# Shaping an antibody to a bacterial ferredoxin domain

A lone tryptophan stands in a loop of this target, a bacterial 4Fe-4S ferredoxin-type domain-containing protein, with lysines and cysteines close by. The binder is an antibody Fv. All structures and outcomes here come from computation, and none has been measured.

Target sequence: MAKKFSVLVNKKWCKGCGLCIAICPKKVLELDSRVKCEAARQDDCIGCRQCDNVCPDFAITVKEREENA

Starting design: VH: QVQLVQSGAELKKPGASVKLSCKASGYSFAYDAISWVKQATGQGLEWIGEIYPYVGITYYNEKFKGRATLTADKSTSTAYMELRSLRSEDSAVYFCARGAKGGALDIWGTGTTVTVSS VL: DIQMTQSPSSLSASVGDRVTITCKASDHVEIFLAWYQQKPGQAPRLLISGASTLQTGVPSRFSGSGTGKDYTLTISSLQPEDFATYYCQQELDRVQTFGGGTKVEIK

Structure prediction before any mutation:
Amino acid sequence: MAKKFSVLVNKKWCKGCGLCIAICPKKVLELDSRVKCEAARQDDCIGCRQCDNVCPDFAITVKEREENA
Amino acid sequence: QVQLVQSGAELKKPGASVKLSCKASGYSFAYDAISWVKQATGQGLEWIGEIYPYVGITYYNEKFKGRATLTADKSTSTAYMELRSLRSEDSAVYFCARGAKGGALDIWGTGTTVTVSS
Amino acid sequence: DIQMTQSPSSLSASVGDRVTITCKASDHVEIFLAWYQQKPGQAPRLLISGASTLQTGVPSRFSGSGTGKDYTLTISSLQPEDFATYYCQQELDRVQTFGGGTKVEIK
């Protein structure tokens, strides 16, 4: 089965600094209308966890999920 | 050794500007925020703002909006704070500090004294 | 902005005393609460991050606790080097704020 990933953002903790957006090689993340990070393109995530590692606010979690066909 | 080295004392007249520097060494400068903190003589700590050097994003305390400008030069690992339209109440020690993950300020510079007098 | 109300503003204590300093936030700050120590003529020093995480090199007589809006720094047995001013800080909001400080003086 192809690996899939979920990128979860705690918007209460996120300050909208943009580090995660800048570091993502697949452009999975963007700022929403309240200047908070959101995973706009979840299916493009490759699971590299760079966004999680760089987030200064502990606002990002990357989890593996199985694809159900 | 991780440290932040701040520029020397400044004597200014009201209405002038000052630009303070904060040079980082011993860590990877780009990824950690640099905050600036004011302390007038005998007073508490007042947060001015912070900059994230990697992306260039800044946040400011409303009290300093329009007068404070934070910048960073990644090639020299140096953060700067410019304060314009100086007033006597701007006389203070100004610290820079590195933001650790979680936002706490784990490394502090020694401070730069700014004196504004006519 | 989240306001931080620190109390007391000053206290007198003897070596060996248990000292408790409090900060009350105007809104919930969760784990985003830090404590600093400052001696005259020096920069502040980080003691506690994440409300309760002791920083490397900080003596174990210092501890932090609290939830929601109410946070406490405790010095279990005051030492001569602990006479200083202590500040709390919230880092949840984009605009960060410090408490007014607590000066701990020798009795």
């Amino acid at each position: 089965m192809a690996k899939k990933f979920s990128v979860l953002v705690n918007k209460k903790w996120c300050k909208g600094c943009g580090l995660c957006i800048a570091i993502c090689p697949k452009k999975v993340l963007e700022l929403d209308s309240r200047v908070k990070c959101e995973a706009a393109r979840q299916d493009d995530c490759i699971g590299c966890r760079q966004c999680d590692n760089v987030c200064p606010d502990f606002a990002i979690t990357v989890k593996e999920r199985e694809e159900n066909a | 050794q991780v440290q932040l080295v701040q520029s020397g004392a400044e004597l200014k007249k009201p209405g002038a500007s000052v630009k303070l520097s904060c040079k980082a060494s011993g860590y990877s400068f780009a990824y950690d925020a640099i905050s600036w903190v004011k302390q007038a003589t005998g007073q508490g700590l007042e947060w001015i703002g912070e900059i994230y050097p990697y992306v260039g994003i800044t946040y400011y305390n409303e009290k300093f909006k329009g007068r404070a400008t934070l910048t960073a030069d990644k090639s020299t690992s140096t953060a700067y704070m410019e304060l314009r339209s100086l007033r006597s109440e701007d006389s203070a020690v100004y610290f820079c500090a590195r933001g650790a993950k979680g936002g706490a300020l784990d490394i502090w510079g020694t401070g730069t004294t700014v004196t504004v007098s006519s | 902005d989240i306001q931080m109300t620190q109390s007391p503003s000053s206290l007198s204590a003897s070596v060996g005393d248990r000292v408790t300093i409090t900060c009350k936030a105007s809104d919930h700050v969760e784990i985003f609460l830090a404590w600093y120590q400052q001696k005259p003529g020096q920069a502040p020093r980080l003691l506690i991050s994440g409300a309760s995480t002791l920083q490397t090199g900080v003596p174990s007589r210092f501890s932090g606790s609290g939830t929601g809006k109410d946070y406490t720094l405790t010095i279990s047995s005051l030492q001569p080097e602990d006479f200083a001013t202590y500040y709390c800080q919230q880092e949840l909001d984009r605009v960060q704020t410090f408490g007014g400080g607590t000066k701990v003086e020798i009795k």

Numbering runs sequentially along each chain. H: and L: mark the antibody's heavy and light chains, and residues without a prefix belong to the target.

In the starting model, CDR-L1 surrounds Trp13 and CDR-L3 meets Lys15. CDR-H2 covers Cys17 and the helical residues Leu19 and Ala22, while CDR-H3 reaches the stretch from Asp52 to Phe58.

## Trial 1: H:Tyr52 to Pro, H:Lys101 to Leu, L:Leu92 to Gln

If H:tyrosine 52 to proline, H:lysine 101 to leucine and L:leucine 92 to glutamine are tested together, the variant should come out far behind the starting design.

H:Tyr52 originally rests against Cys17, Leu19 and Pro56, H:Lys101 hydrogen-bonds to the backbone of Asp52 and Asn53, and L:Leu92 leans on Trp13. The variant has no reliable docked arrangement, and the blame cannot be divided among the swaps.

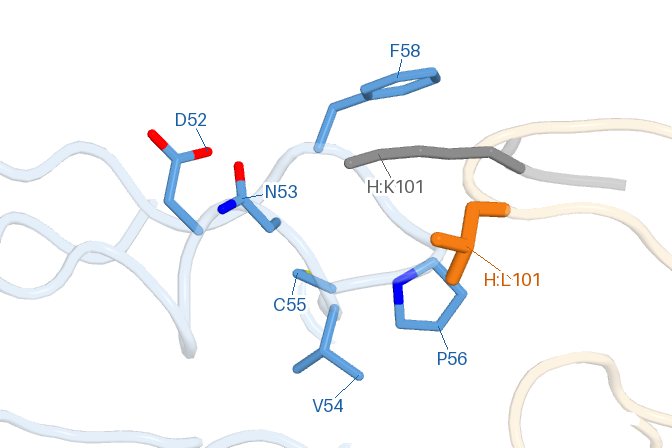
H:Lys101 to Leu, overlaid on the earlier pose near Asp52, Asn53, Pro56 and Phe58, with the old side chain gray, the new one orange and target residues blue. Each close-up shows one of several predicted models, with close polar atoms joined by dashes; the description keeps to bonds found in a majority of the models.

## Trial 2: H:Ile57 to Val, L:Phe32 to Leu

In the variant combining H:isoleucine 57 to valine with L:phenylalanine 32 to leucine, predicted recognition is far poorer than in the starting design.

H:Ile57 only grazes Cys17, whereas L:Phe32 lies against Trp13 and Asp57. With both shortened, the complex cannot be placed with confidence. The lost ring is the likelier cause, though this pair cannot establish that.

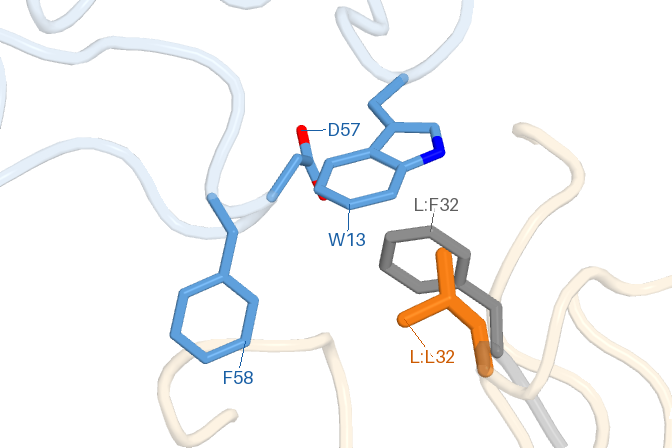
L:Phe32 to Leu beside Trp13, Asp57 and Phe58.

## Trial 3: H:Lys101 to Asp

When H:lysine 101 to aspartate is introduced, predicted binding is greatly weakened.

Besides its hydrogen bonds to the target backbone, the lysine lays its long chain across Pro56 and Phe58. Aspartate is short, cannot donate those bonds and would bring negative charge toward Asp52. Any of these could explain why no dependable pose emerges.

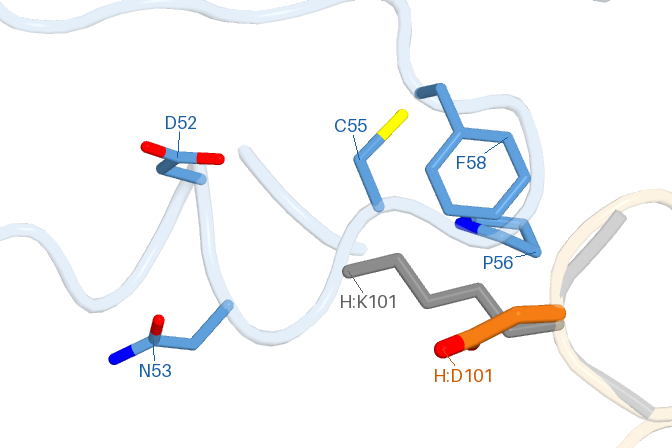
H:Lys101 to Asp, overlaid on the earlier pose among Asp52, Asn53, Cys55, Pro56 and Phe58.

## Trial 4: H:Tyr59 to Ser

If H:tyrosine 59 to serine is tested, it should come out about level with the starting design, which is retained.

The tyrosine hydrogen-bonds to the backbone of Lys15 and Cys17. Serine keeps no lasting contact, while L:Arg94 gains a bond to the backbone of Arg34. The tyrosine's bonds seem dispensable, perhaps because they barely repay the cost of taking polar groups out of water.

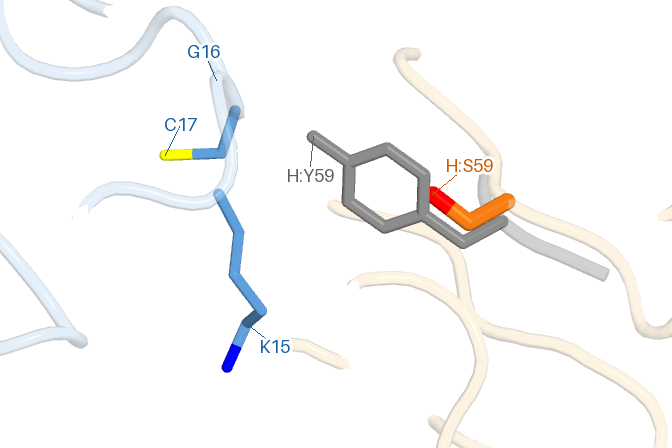
H:Tyr59 to Ser beside Lys15, Gly16 and Cys17.

## Trial 5: L:Phe32 to Leu

In the variant carrying only L:phenylalanine 32 to leucine, modelled recognition is far poorer than in the starting design.

The contacts with Trp13 and Asp57 give way to an uncertain pose, so this swap suffices to reproduce the setback of trial 2. Leucine is hydrophobic too, which suggests that the site needs the breadth of a flat ring.

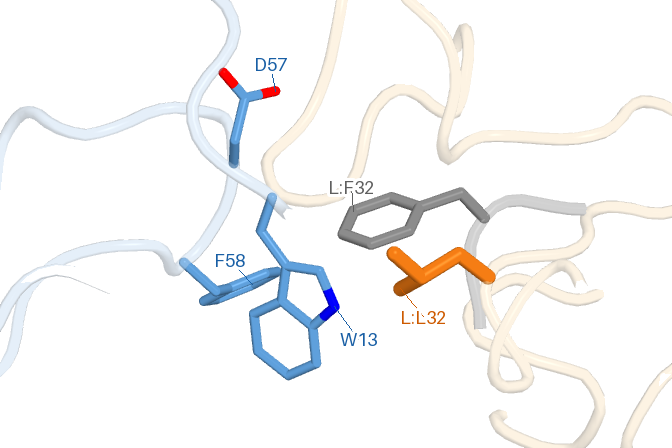
L:Phe32 to Leu with Trp13, Asp57 and Phe58.

## Trial 6: L:Leu92 to Pro

When L:leucine 92 to proline is introduced, predicted binding is essentially unchanged, and the starting design stays.

Leucine sits against Trp13, while proline merely brushes Lys15. This contact with the tryptophan appears to matter much less than the one from L:Phe32.

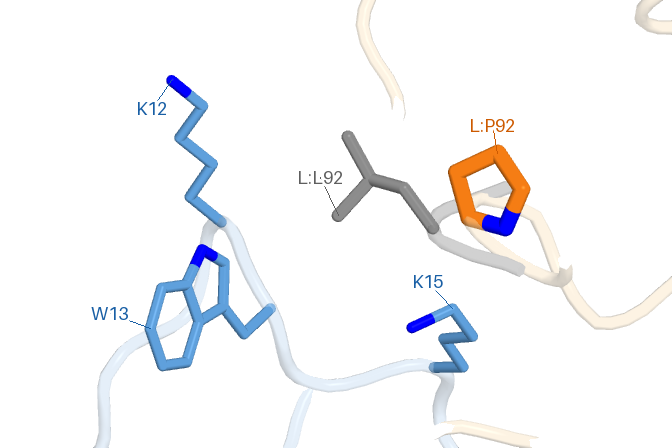
L:Leu92 to Pro near Lys12, Trp13 and Lys15.

## Trial 7: H:Tyr54 to Arg, L:Phe32 to Tyr

If H:tyrosine 54 to arginine and L:phenylalanine 32 to tyrosine are tested together, they should fall far behind the starting design.

H:Tyr54 covers Leu19 and Ala22, a nonpolar surface likely to suit arginine poorly. The other swap adds a hydroxyl to the ring beside Trp13. No trustworthy pose results, and either change could be responsible.

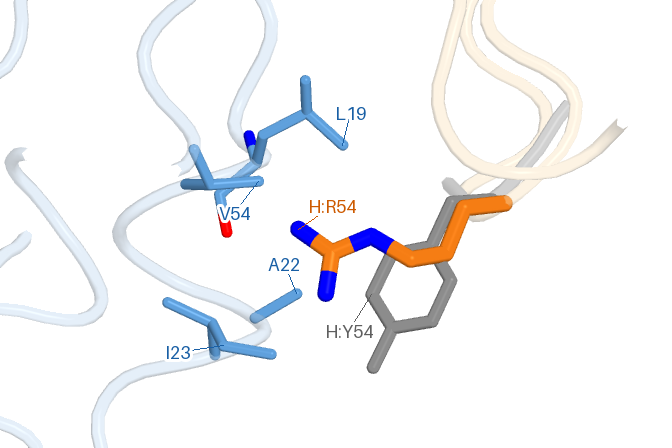
H:Tyr54 to Arg, overlaid on the earlier pose near Leu19, Ala22, Ile23 and Val54.

## Trial 8: H:Tyr59 to Phe

In the H:tyrosine 59 to phenylalanine variant, predicted recognition is improved, making it the best design so far.

The hydrogen bonds to Lys15 and Cys17 are replaced by ring packing against the same residues. Since serine also gives up those bonds but brings no gain, the advantage probably comes from keeping the ring without having a hydroxyl to bury.

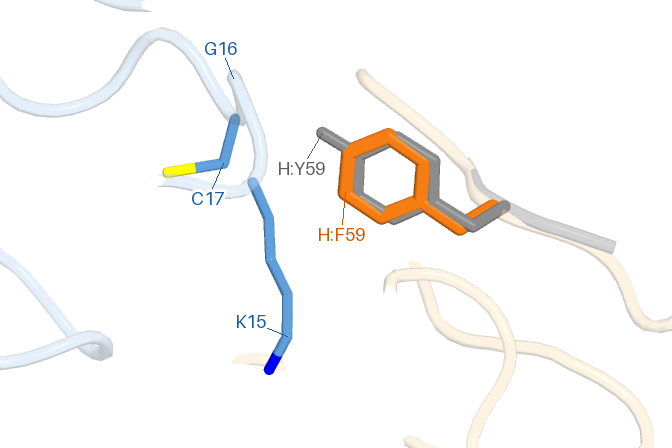
H:Tyr59 to Phe beside Lys15, Gly16 and Cys17.

## Trial 9: H:Asp32 to Gln, H:Gly103 to Pro, L:Phe32 to Trp

When H:aspartate 32 to glutamine, H:glycine 103 to proline and L:phenylalanine 32 to tryptophan enter the best design so far, predicted binding is greatly weakened.

Beforehand, H:Asp32 has no stable contact, H:Gly103 skims Pro56, and L:Phe32 nestles against Trp13, Asp57 and Phe58. The variant's placement is too uncertain to show which change causes the trouble.

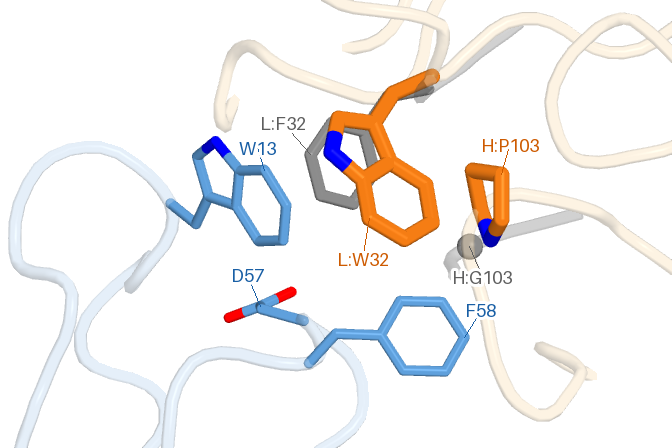
L:Phe32 to Trp and H:Gly103 to Pro, overlaid on the earlier pose near Trp13, Asp57 and Phe58.

## Trial 10: L:Phe32 to Trp

If L:phenylalanine 32 to tryptophan is tested alone, it should come out behind the best design so far.

The larger ring still meets Trp13, Asp57 and Phe58, but L:Glu30 and L:Ile31 stop packing against Trp13. In this setting, the extra bulk seems to come at its neighbors' expense.

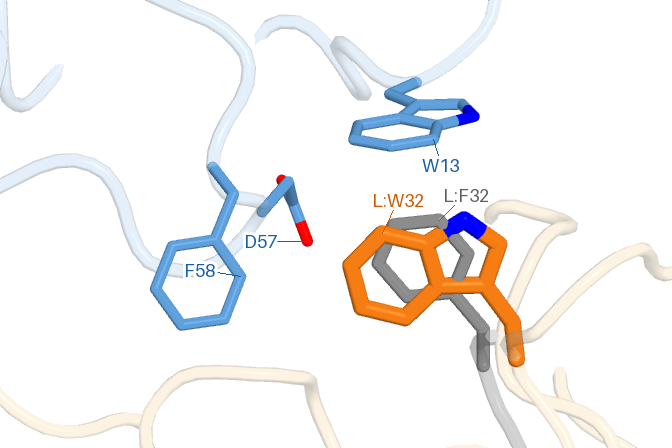
L:Phe32 to Trp among Trp13, Asp57 and Phe58.

## Trial 11: H:Gly103 to Pro, L:Glu30 to Asp, L:Phe32 to Trp

In the variant with H:glycine 103 to proline, L:glutamate 30 to aspartate and L:phenylalanine 32 to tryptophan, computed recognition is poorer than in the best design so far.

L:Asp30 keeps the salt bridge to Lys12 and the hydrogen bond to Trp13, but neither it nor L:Ile31 now packs against that ring. L:Trp32 retains the phenylalanine's partners, and H:Pro103 lightly touches Lys15, Pro56 and Asp57. The losses resemble those seen with the tryptophan alone.

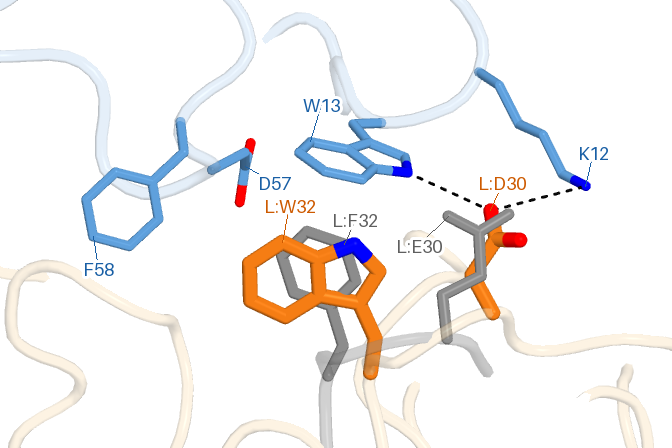
L:Phe32 to Trp and L:Glu30 to Asp near Lys12, Trp13, Asp57 and Phe58.

## Trial 12: L:Glu91 to Asp, L:Arg94 to Lys

When L:glutamate 91 to aspartate and L:arginine 94 to lysine are introduced, predicted binding falls far below that of the best design so far.

Both swaps conserve charge, yet the contacts change. L:Asp91 trades a hydrogen bond from its backbone to Lys15 for a salt bridge, and sits near the like-charged Asp57. L:Lys94 still lies along Lys15 but loses arginine's bonds to the backbone of Lys15 and Val35. Repulsion, lost bonds or both may outweigh the new salt bridge.

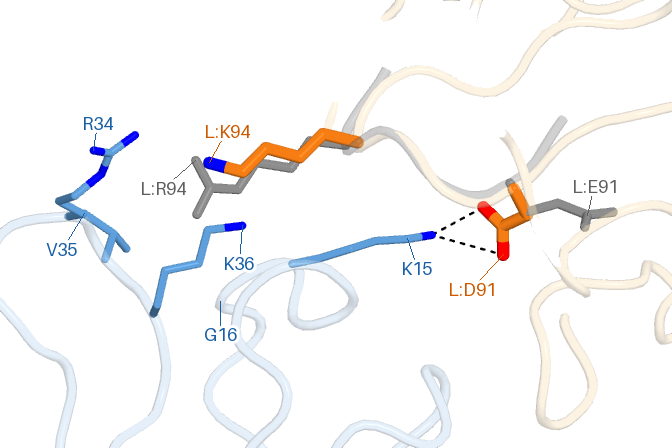
L:Arg94 to Lys and L:Glu91 to Asp near Lys15, Arg34, Val35 and Lys36.

## Trial 13: H:Tyr52 to Lys, H:Tyr54 to Ser, H:Phe59 to Tyr

If H:tyrosine 52 to lysine, H:tyrosine 54 to serine and H:phenylalanine 59 to tyrosine are tested together, they should trail the best design so far by a wide margin.

The first two strip aromatic cover from Cys17, Leu19, Ala22 and Pro56, and the third undoes trial 8. No convincing pose remains. Polar replacements plausibly suit this nonpolar patch badly, though their separate effects are unknown.

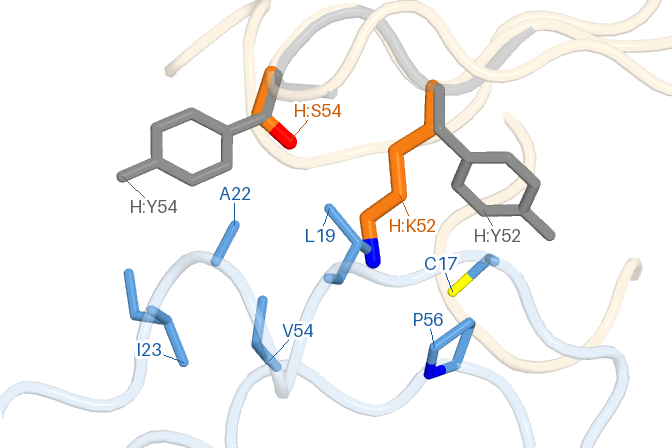
H:Tyr52 to Lys and H:Tyr54 to Ser, overlaid on the earlier pose near Cys17, Leu19, Ala22 and Pro56.

## Trial 14: H:Gly103 to Pro, L:Phe32 to Trp, L:Glu91 to Asn

In the variant with H:glycine 103 to proline, L:phenylalanine 32 to tryptophan and L:glutamate 91 to asparagine, predicted recognition is improved, and all three join H:Phe59 in the best design so far.

L:Trp32 contacts Trp13 and Phe58 but leaves Asp57, and L:Ile31 again loses Trp13. H:Pro103 grazes Lys15, Pro56 and Asp57. L:Asn91 keeps its backbone's bond to Lys15, which L:Gln96 now also contacts.

Unlike trial 11, this variant retains L:Glu30 and neutralizes L:91. Removing an acid near Asp57 may help, but no variant isolates that effect.

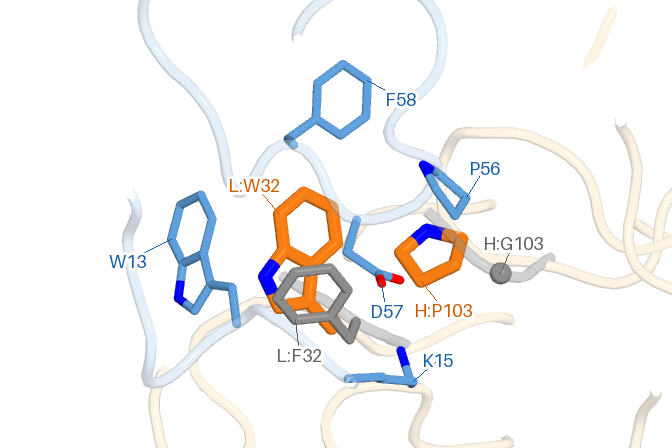
L:Phe32 to Trp and H:Gly103 to Pro near Trp13, Lys15, Pro56, Asp57 and Phe58.

## Trial 15: H:Asp32 to Gln, H:Ala100 to Lys

When H:aspartate 32 to glutamine and H:alanine 100 to lysine are added to the best design so far, predicted binding improves, and both are kept.

H:32 forms no lasting contact before or after, H:100 still only skims Pro56, and H:Lys101 loses its bond to Asn53. These contacts do not explain the gain.

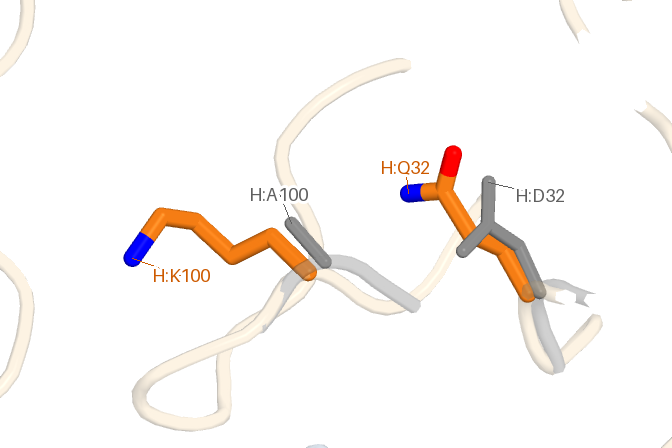
H:Ala100 to Lys and H:Asp32 to Gln, with no target residue close enough to draw.

## The resulting design

The trial 15 variant is the best overall, with a confidently modelled interface and predicted binding far better than at the start. It carries H:Gln32, H:Phe59, H:Lys100, H:Pro103, L:Trp32 and L:Asn91.

Final design: VH: QVQLVQSGAELKKPGASVKLSCKASGYSFAYQAISWVKQATGQGLEWIGEIYPYVGITFYNEKFKGRATLTADKSTSTAYMELRSLRSEDSAVYFCARGKKGPALDIWGTGTTVTVSS VL: DIQMTQSPSSLSASVGDRVTITCKASDHVEIWLAWYQQKPGQAPRLLISGASTLQTGVPSRFSGSGTGKDYTLTISSLQPEDFATYYCQQNLDRVQTFGGGTKVEIK

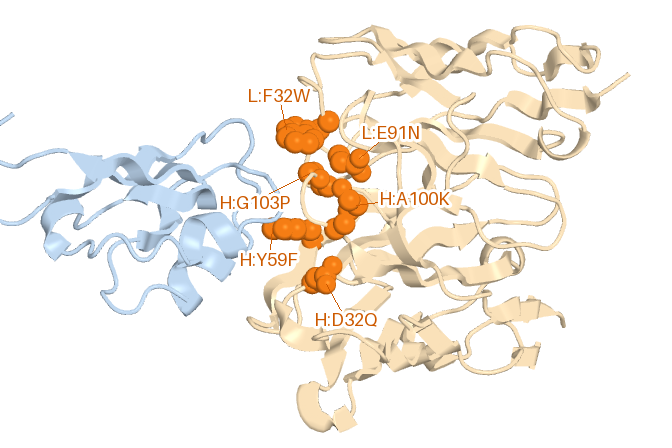
The whole final complex, with the target pale blue, the binder pale orange and side chains that differ from the start as orange spheres.

## What this target wants

The predictions favor an aromatic ring at L:32 against Trp13 and Phe58. Phenylalanine serves well, while tryptophan comes out ahead only alongside H:Pro103 and L:Asn91. Next to it, L:Glu30 pairs with Lys12 and hydrogen-bonds to Trp13.

They also favor phenylalanine at H:59 against Lys15 and Cys17, and a long, positive hydrogen-bond donor at H:101, where lysine ends up bonded to the backbone of Asp52 and Cys55. On the evidence of combined swaps only, it is prudent to keep the tyrosines at H:52 and H:54 over Leu19, a neutral residue at L:91, and L:Arg94 against the backbone of Lys15, Arg34 and Val35. L:92 is more forgiving and tolerates proline.

The models argue most clearly against leucine at L:32 and aspartate at H:101. They also caution against polar replacements over the Leu19 patch, and against assuming that a swap is harmless because it conserves charge.